Designing a nanobody against a Telluria group cold-shock protein

A lone tryptophan, its broad ring carried on a beta strand, is the most distinctive residue of this site on a cold-shock protein from the Telluria group. The binder is a nanobody, with three binding loops, CDR1 to CDR3, on a supporting framework. Every structure and every effect on binding described here comes from computation, not experiment.

Target sequence: MITHTGTIHWFSRLKGIGQIRPDAGGYDVMADIGDFVETQPPGALADKLVAYQLDTSALGGRATQIHVVRRI

Starting nanobody: QVQLQESGGGLVQAGGSLRLSCAASGRGFEVLVMGWFRQAPGTEREFVAAILFFGDITYYADSVKGRFTISIDKAKNTVYLQMNSLKPEDTAVYYCAAYVRYPDGKSEQYWGQGTQVTVSS

Backbone model:
Amino acid sequence: MITHTGTIHWFSRLKGIGQIRPDAGGYDVMADIGDFVETQPPGALADKLVAYQLDTSALGGRATQIHVVRRI
Amino acid sequence: QVQLQESGGGLVQAGGSLRLSCAASGRGFEVLVMGWFRQAPGTEREFVAAILFFGDITYYADSVKGRFTISIDKAKNTVYLQMNSLKPEDTAVYYCAAYVRYPDGKSEQYWGQGTQVTVSS
């Protein structure tokens, strides 16, 4: 399994969906709130760093097992 | 249950145009994303274009940028793919796909049966 990293480009809490810009480049991948490993507290998710698994069978790619990572 | 109905495929000469349509029918779901994939014989299924229903944000494969345009009619849960300046390498079965959300918070992805697009030289 290859772990991917990226930055949340935008995220709608109302719709429970957003997009991650991969660090490696390419198209943004879809992020679903239900795919975050930990329940995220209220507040903006944009610009947070994440690690994730990539499901390439989904439309435009989908992140699964999403973990928000801390900056050093 | 979500059912996807594709239409608009066919045979066209190089340089021509086609418009594909796909409607998501059923009840009790919200469409979040719709899009198109394609597959030529002996190749892997490849992404073509996608559109997010709530933000109208679009994505295109590099191979189709500037030639293909994806659009939606949200009231009909329908996605369209306008394909201009078609090339023989665009020949493939085009699959509609939809990502939907149910009231219980679960999401599911559905695929259409595919529609053949053939571009002759």

Numbering is sequential along each chain and follows no antibody scheme. At the start, the binder's CDR2 lies against target Trp10, its CDR3 reaches target Lys15 and Asp32, and several of its side chains gather around Leu59 in a target loop. Each trial modifies the reference, meaning the best design so far, and is judged against it.

Trial 1. With valine in place of Met34 in CDR1, predicted binding is weaker than in the reference. The methionine only grazes target Leu59, yet the variant cannot be placed reliably on the target. So faint a contact does not explain the loss.

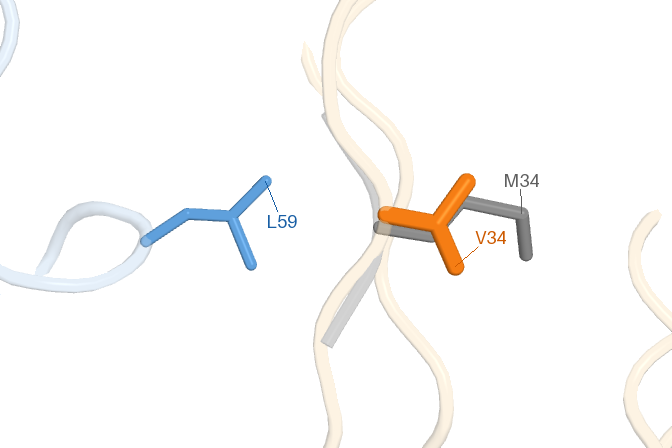
Valine in place of binder Met34 near target Leu59, with the old side chain gray, the new one orange and target residues blue. Here and below, any dashes link polar atoms that lie close in one sampled model; only those that persist from model to model count as bonds in the text.

Trial 2. The variant with aspartate in place of Leu52 in CDR2 is expected to bind on par with the reference. The leucine rests on target Trp10, whereas aspartate merely brushes target Ile17, and binder Phe54 loses contact with both. These contacts seem dispensable here. A tie leaves the reference unchanged.

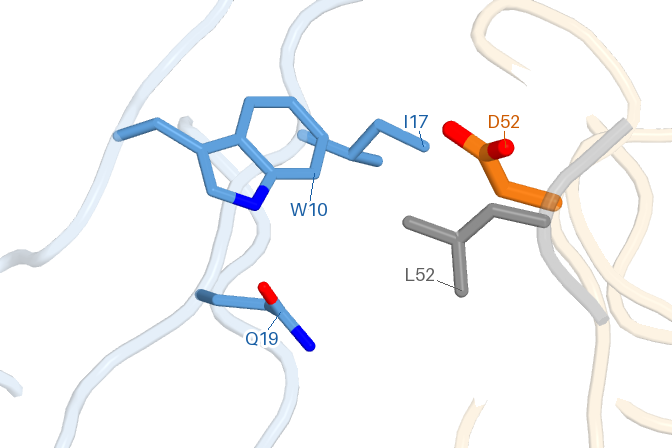
Aspartate in place of binder Leu52, with target Trp10, Ile17 and Gln19.

Trial 3. Glycine in place of Tyr99 in CDR3 has no expected effect on affinity. It removes a hydrogen bond to target Asp32 and packing against target Ile17, Met30 and Arg62. New contacts may compensate: binder Val33 meets target Met30, and binder Arg101 bonds to the backbone of target Gly16.

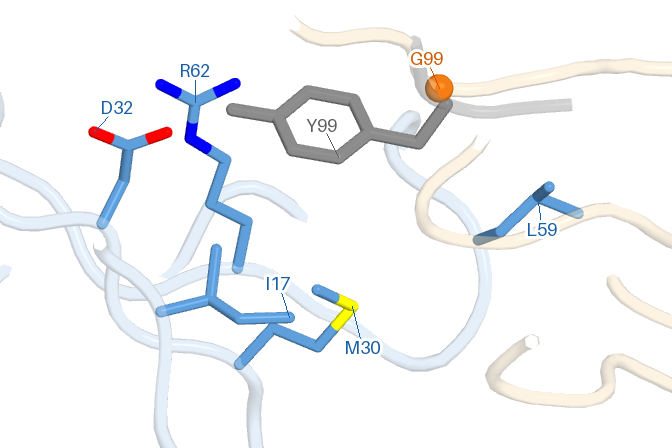
Glycine in place of binder Tyr99, with target Ile17, Met30, Asp32, Leu59 and Arg62.

Trial 4. If the binder takes valine in place of Leu52, the complex is predicted to form about as readily. The shorter side chain no longer reaches target Trp10, again suggesting that leucine's contact there contributes little.

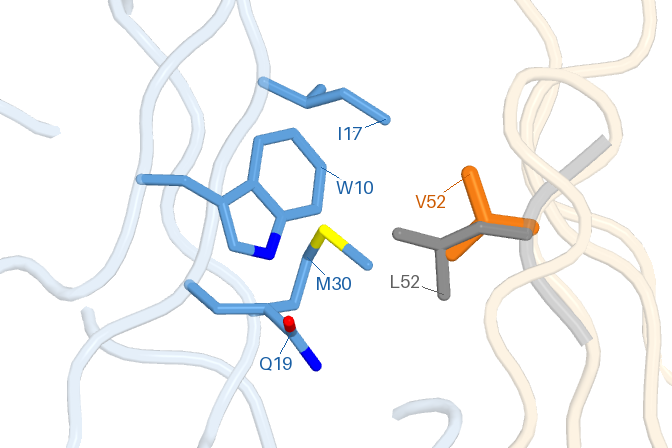
Valine in place of binder Leu52, with target Trp10, Ile17, Gln19 and Met30.

Trial 5. Against the reference, aspartate in place of Arg101 in CDR3 loses on predicted binding. Arginine forms a salt bridge with target Asp32 and a hydrogen bond to the backbone of target Lys15. The variant has no dependable bound structure, plausibly because one negative charge would now face another.

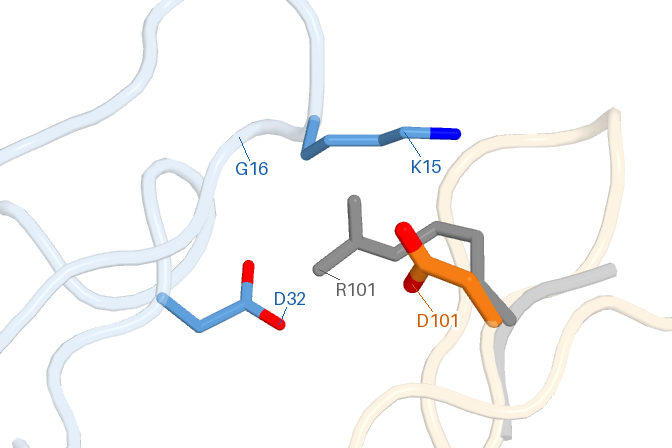
Aspartate in place of binder Arg101, overlaid on the reference pose, with target Lys15, Gly16 and Asp32.

Trial 6. With glutamate in place of Gly35 in CDR1, the modelled hold on the target is weaker. Glycine lies just within reach of target Leu59, and the variant's position on the target is uncertain. A charged side chain probably fits poorly so close to that hydrophobic leucine.

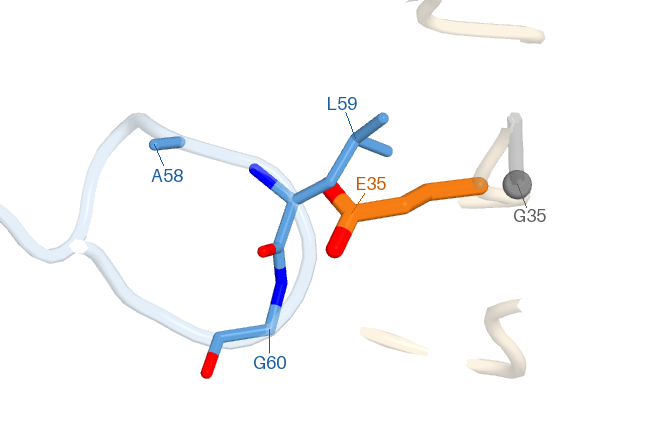
Glutamate in place of binder Gly35, overlaid on the reference pose, with target Ala58, Leu59 and Gly60.

Trial 7. The variant with alanine in place of Arg101 is expected to bind more weakly than the reference. No convincing bound arrangement emerges. Alanine cannot make arginine's bonds to target Lys15 and Asp32, but it adds no repelling charge, so the bonds themselves appear to matter.

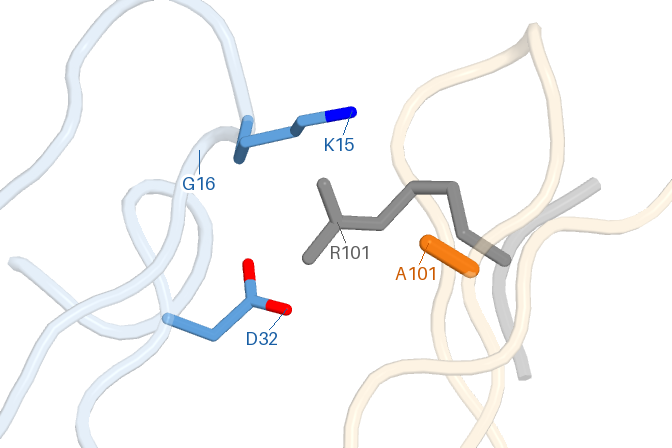
Alanine in place of binder Arg101, with target Lys15, Gly16 and Asp32.

Trial 8. Asparagine in place of Gly35, together with proline in place of Ala97 in CDR3, is detrimental to computed affinity. Both original residues border target Leu59, the alanine packing against it, and the variant cannot be positioned with confidence. Crowding or a backbone strained by proline could be responsible, but the two mutations cannot be separated.

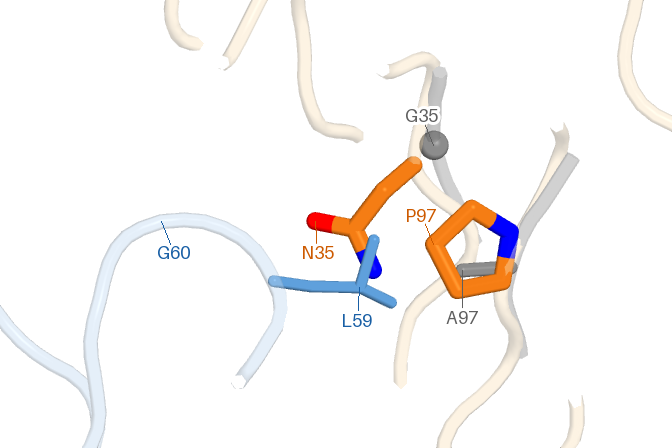
Proline in place of binder Ala97 and asparagine in place of Gly35, overlaid on the reference pose, with target Leu59 and Gly60.

Trial 9. If the binder takes leucine in place of its own Tyr59 in CDR2, the complex is predicted to form far more readily. Tyrosine hydrogen-bonds to target Gln19 and presses on it and target Asp28; leucine only skims that patch. Meanwhile, binder Phe47 in the framework gains contact with target Leu59. The smaller side chain may let neighbouring surfaces settle together, though the contacts hardly explain so large a gain. This variant becomes the reference.

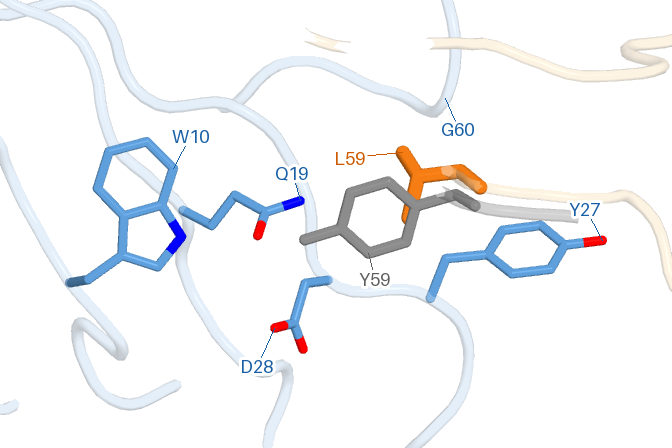
Leucine in place of binder Tyr59, with target Trp10, Gln19, Tyr27, Asp28 and Gly60.

Trial 10. Against the new reference, histidine in place of Phe54 plus phenylalanine in place of binder Leu59, both in CDR2, loses on predicted binding. Histidine stays against target Trp10 and Ser12 but leaves Lys15. The new phenylalanine reaches target Gly60, while binder Phe47 parts from target Tyr27. Restoring a ring at binder position 59 may undo some of the earlier gain, but either mutation could be the cause.

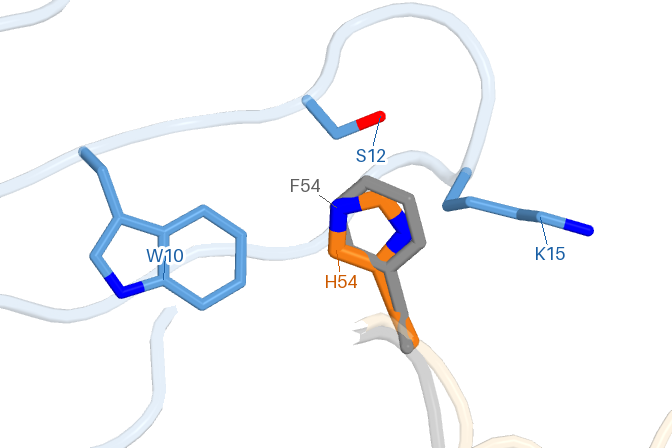
Histidine in place of binder Phe54, with target Trp10, Ser12 and Lys15.

Trial 11. With phenylalanine in place of Leu52 and tyrosine in place of Ser107 in CDR3, computed binding is weaker. Phenylalanine adds contact with target Ile17. Tyrosine trades serine's hydrogen bond to target Asp32 for one to the target Lys15 backbone, and lies against target Gly16, Ile17 and Asp32. Binder Arg101 loses its salt bridge, a cost that may outweigh the added packing.

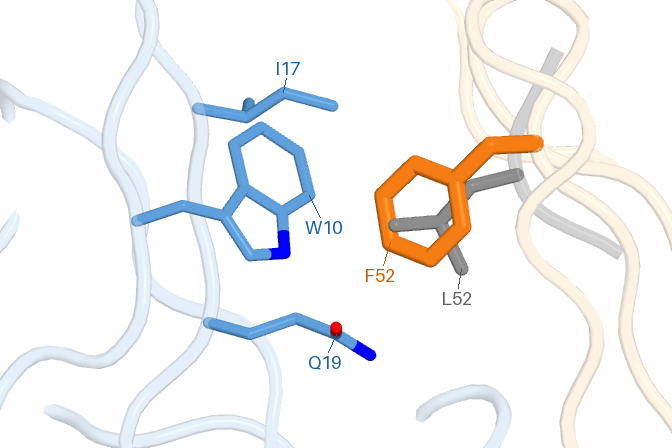
Phenylalanine in place of binder Leu52, with target Trp10, Ile17 and Gln19.

Trial 12. The variant with lysine in place of Gly35 is expected to bind far more weakly than the reference. It yields no trustworthy model of the complex. Both charges have now fared poorly beside target Leu59, which suggests a lack of room or an intolerance of polar groups.

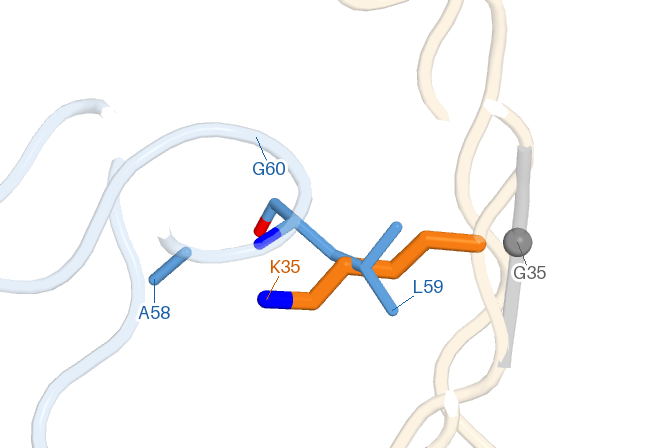
Lysine in place of binder Gly35, overlaid on the reference pose, with target Ala58, Leu59 and Gly60.

Trial 13. Phenylalanine in place of Leu52, this time alone, is beneficial to predicted affinity. The ring keeps leucine's contacts with target Trp10 and Gln19 and extends to Ile17, apparently covering these strands more fully than the smaller residues do. The mutation is carried forward, and the result points to Tyr107 as the liability in trial 11.

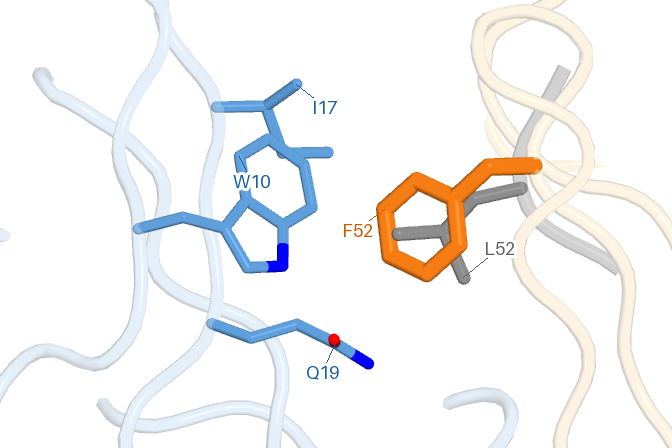
Phenylalanine in place of binder Leu52, with target Trp10, Ile17 and Gln19.

Trial 14. If this reference takes valine in place of Met34, the complex is predicted to form less readily. Either residue only grazes target Leu59, but binder Ala50 now loses its packing on that leucine. Together with trial 1, this hints that methionine supports the surrounding binder surface.

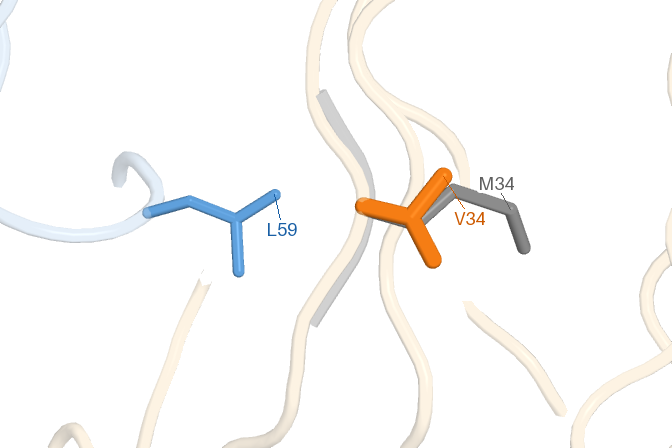
Valine in place of binder Met34, with target Leu59.

Trial 15. Against the reference, leucine in place of Arg101 loses on modelled binding. The salt bridge to target Asp32 and the hydrogen bonds to the target backbone at Lys15 and Gly16 give way to a glancing touch on Lys15. Hydrophobic bulk seems no substitute for arginine's charged, hydrogen-donating tip.

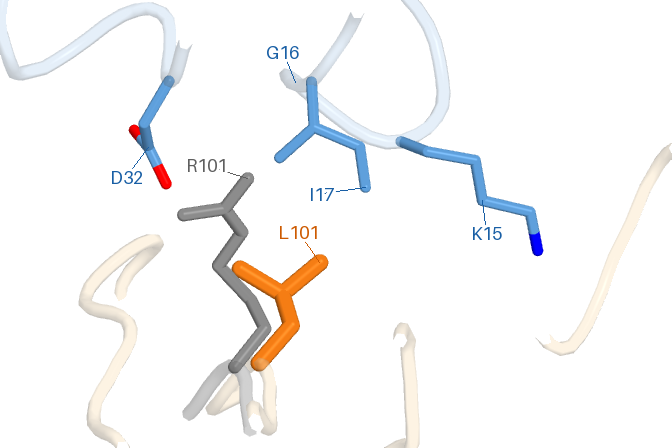
Leucine in place of binder Arg101, with target Lys15, Gly16, Ile17 and Asp32.

Trial 16. With phenylalanine in place of Val33 in CDR1 and asparagine in place of binder Leu59, predicted binding is far weaker. The ring keeps valine's contact with target Leu59 and adds target Ile17 and Met30, while asparagine makes only faint contacts. However, binder Ala50, Tyr99 and Arg101 lose target Leu59, Arg62 and Gly16, respectively. The ring may displace its neighbours, although asparagine's share in the loss is unknown.

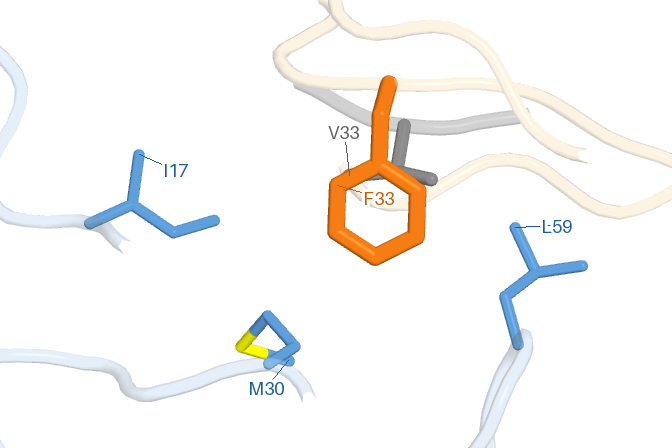
Phenylalanine in place of binder Val33, with target Ile17, Met30 and Leu59.

Trial 17. The variant with isoleucine in place of Phe54 and histidine in place of Tyr99 is expected to bind more strongly than the reference. Isoleucine keeps only target Trp10, giving up Ser12, Lys15 and Ile17. Histidine retains target Met30 and the hydrogen bond to Asp32, but leaves Ile17 and Arg62. Elsewhere, binder Glu30 settles against target Lys15, binder Phe52 reaches target Met30, and binder Ser107 bonds to target Arg62. Smaller side chains may let these neighbours engage, though neither mutation can be credited alone. Both join the reference.

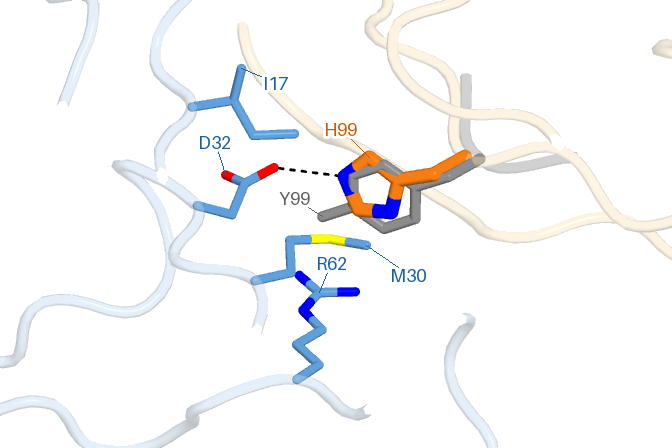
Histidine in place of binder Tyr99, with target Ile17, Met30, Asp32 and Arg62.

Trial 18. Phenylalanine in place of Gly55 in CDR2, with threonine in place of Glu108 in CDR3, has no expected effect on affinity. Neither original residue has a lasting contact with the target, nor does threonine. The new ring meets target Trp10 without evident benefit, and the reference stands.

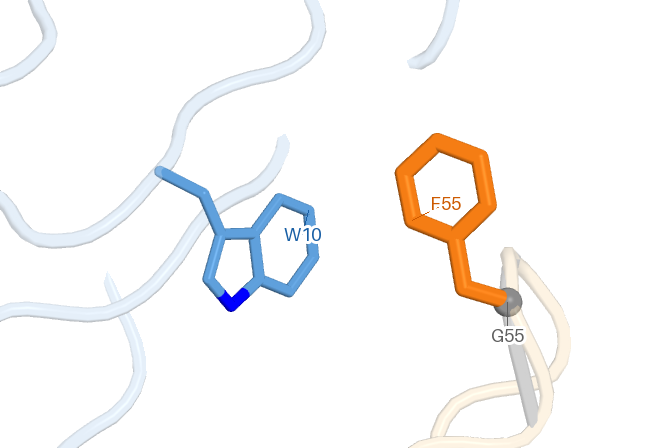
Phenylalanine in place of binder Gly55, with target Trp10.

Trial 19. If the binder takes threonine in place of Gly28 in CDR1 and phenylalanine in place of Gly55, the complex is predicted to form about as readily. Binder position 28 makes no stable contact either way, and the ring again reaches target Trp10. That tryptophan may already be adequately covered. Neither mutation is kept.

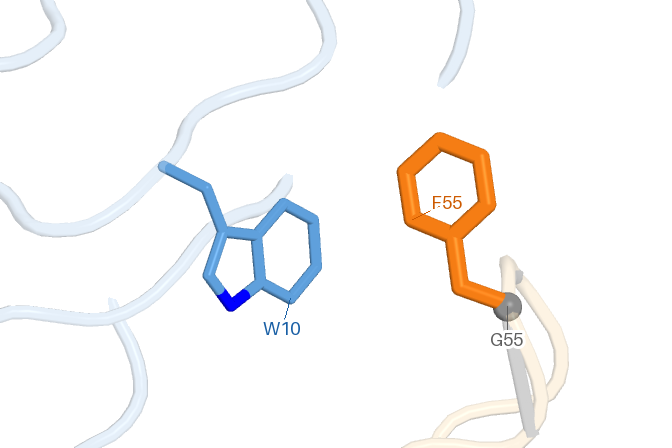
Phenylalanine in place of binder Gly55, with target Trp10.

The best design overall comes from trial 17 and is predicted to bind far better than the starting nanobody. Its new residues are Phe52, Ile54, Leu59 and His99.

Final sequence: QVQLQESGGGLVQAGGSLRLSCAASGRGFEVLVMGWFRQAPGTEREFVAAIFFIGDITLYADSVKGRFTISIDKAKNTVYLQMNSLKPEDTAVYYCAAHVRYPDGKSEQYWGQGTQVTVSS

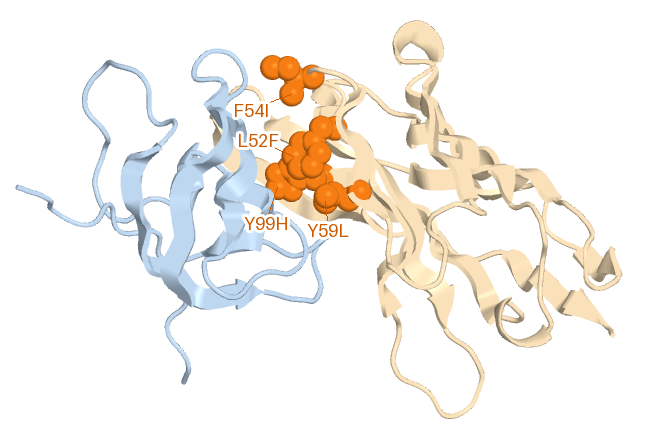
The whole final complex, with the target pale blue, the binder pale orange and the side chains that differ from the start as orange spheres.

The predictions favor a binder that engages three patches. Target Leu59 takes a hydrophobic cradle of binder Val33, Phe37, Phe47, Ala50 and Ala97, with Met34 and Gly35 preserved beside it. The target strands bearing Trp10, Ile17, Gln19 and Met30 suit an aromatic ring at binder position 52, with binder Ile54 and Ile57 also against the tryptophan. Target Asp32 calls for polar partners: binder His99, Ser107 and especially Arg101, which also bonds to the target backbone.

The predictions also prefer leucine to tyrosine at binder position 59, and support Ile54 and His99 as a pair. They argue against polar or charged side chains at binder position 35, valine at 34, tyrosine at 107 and the loss of arginine at 101. Extra bulk is best avoided wherever it disturbs the cradle or the salt bridge, even if it adds contacts of its own.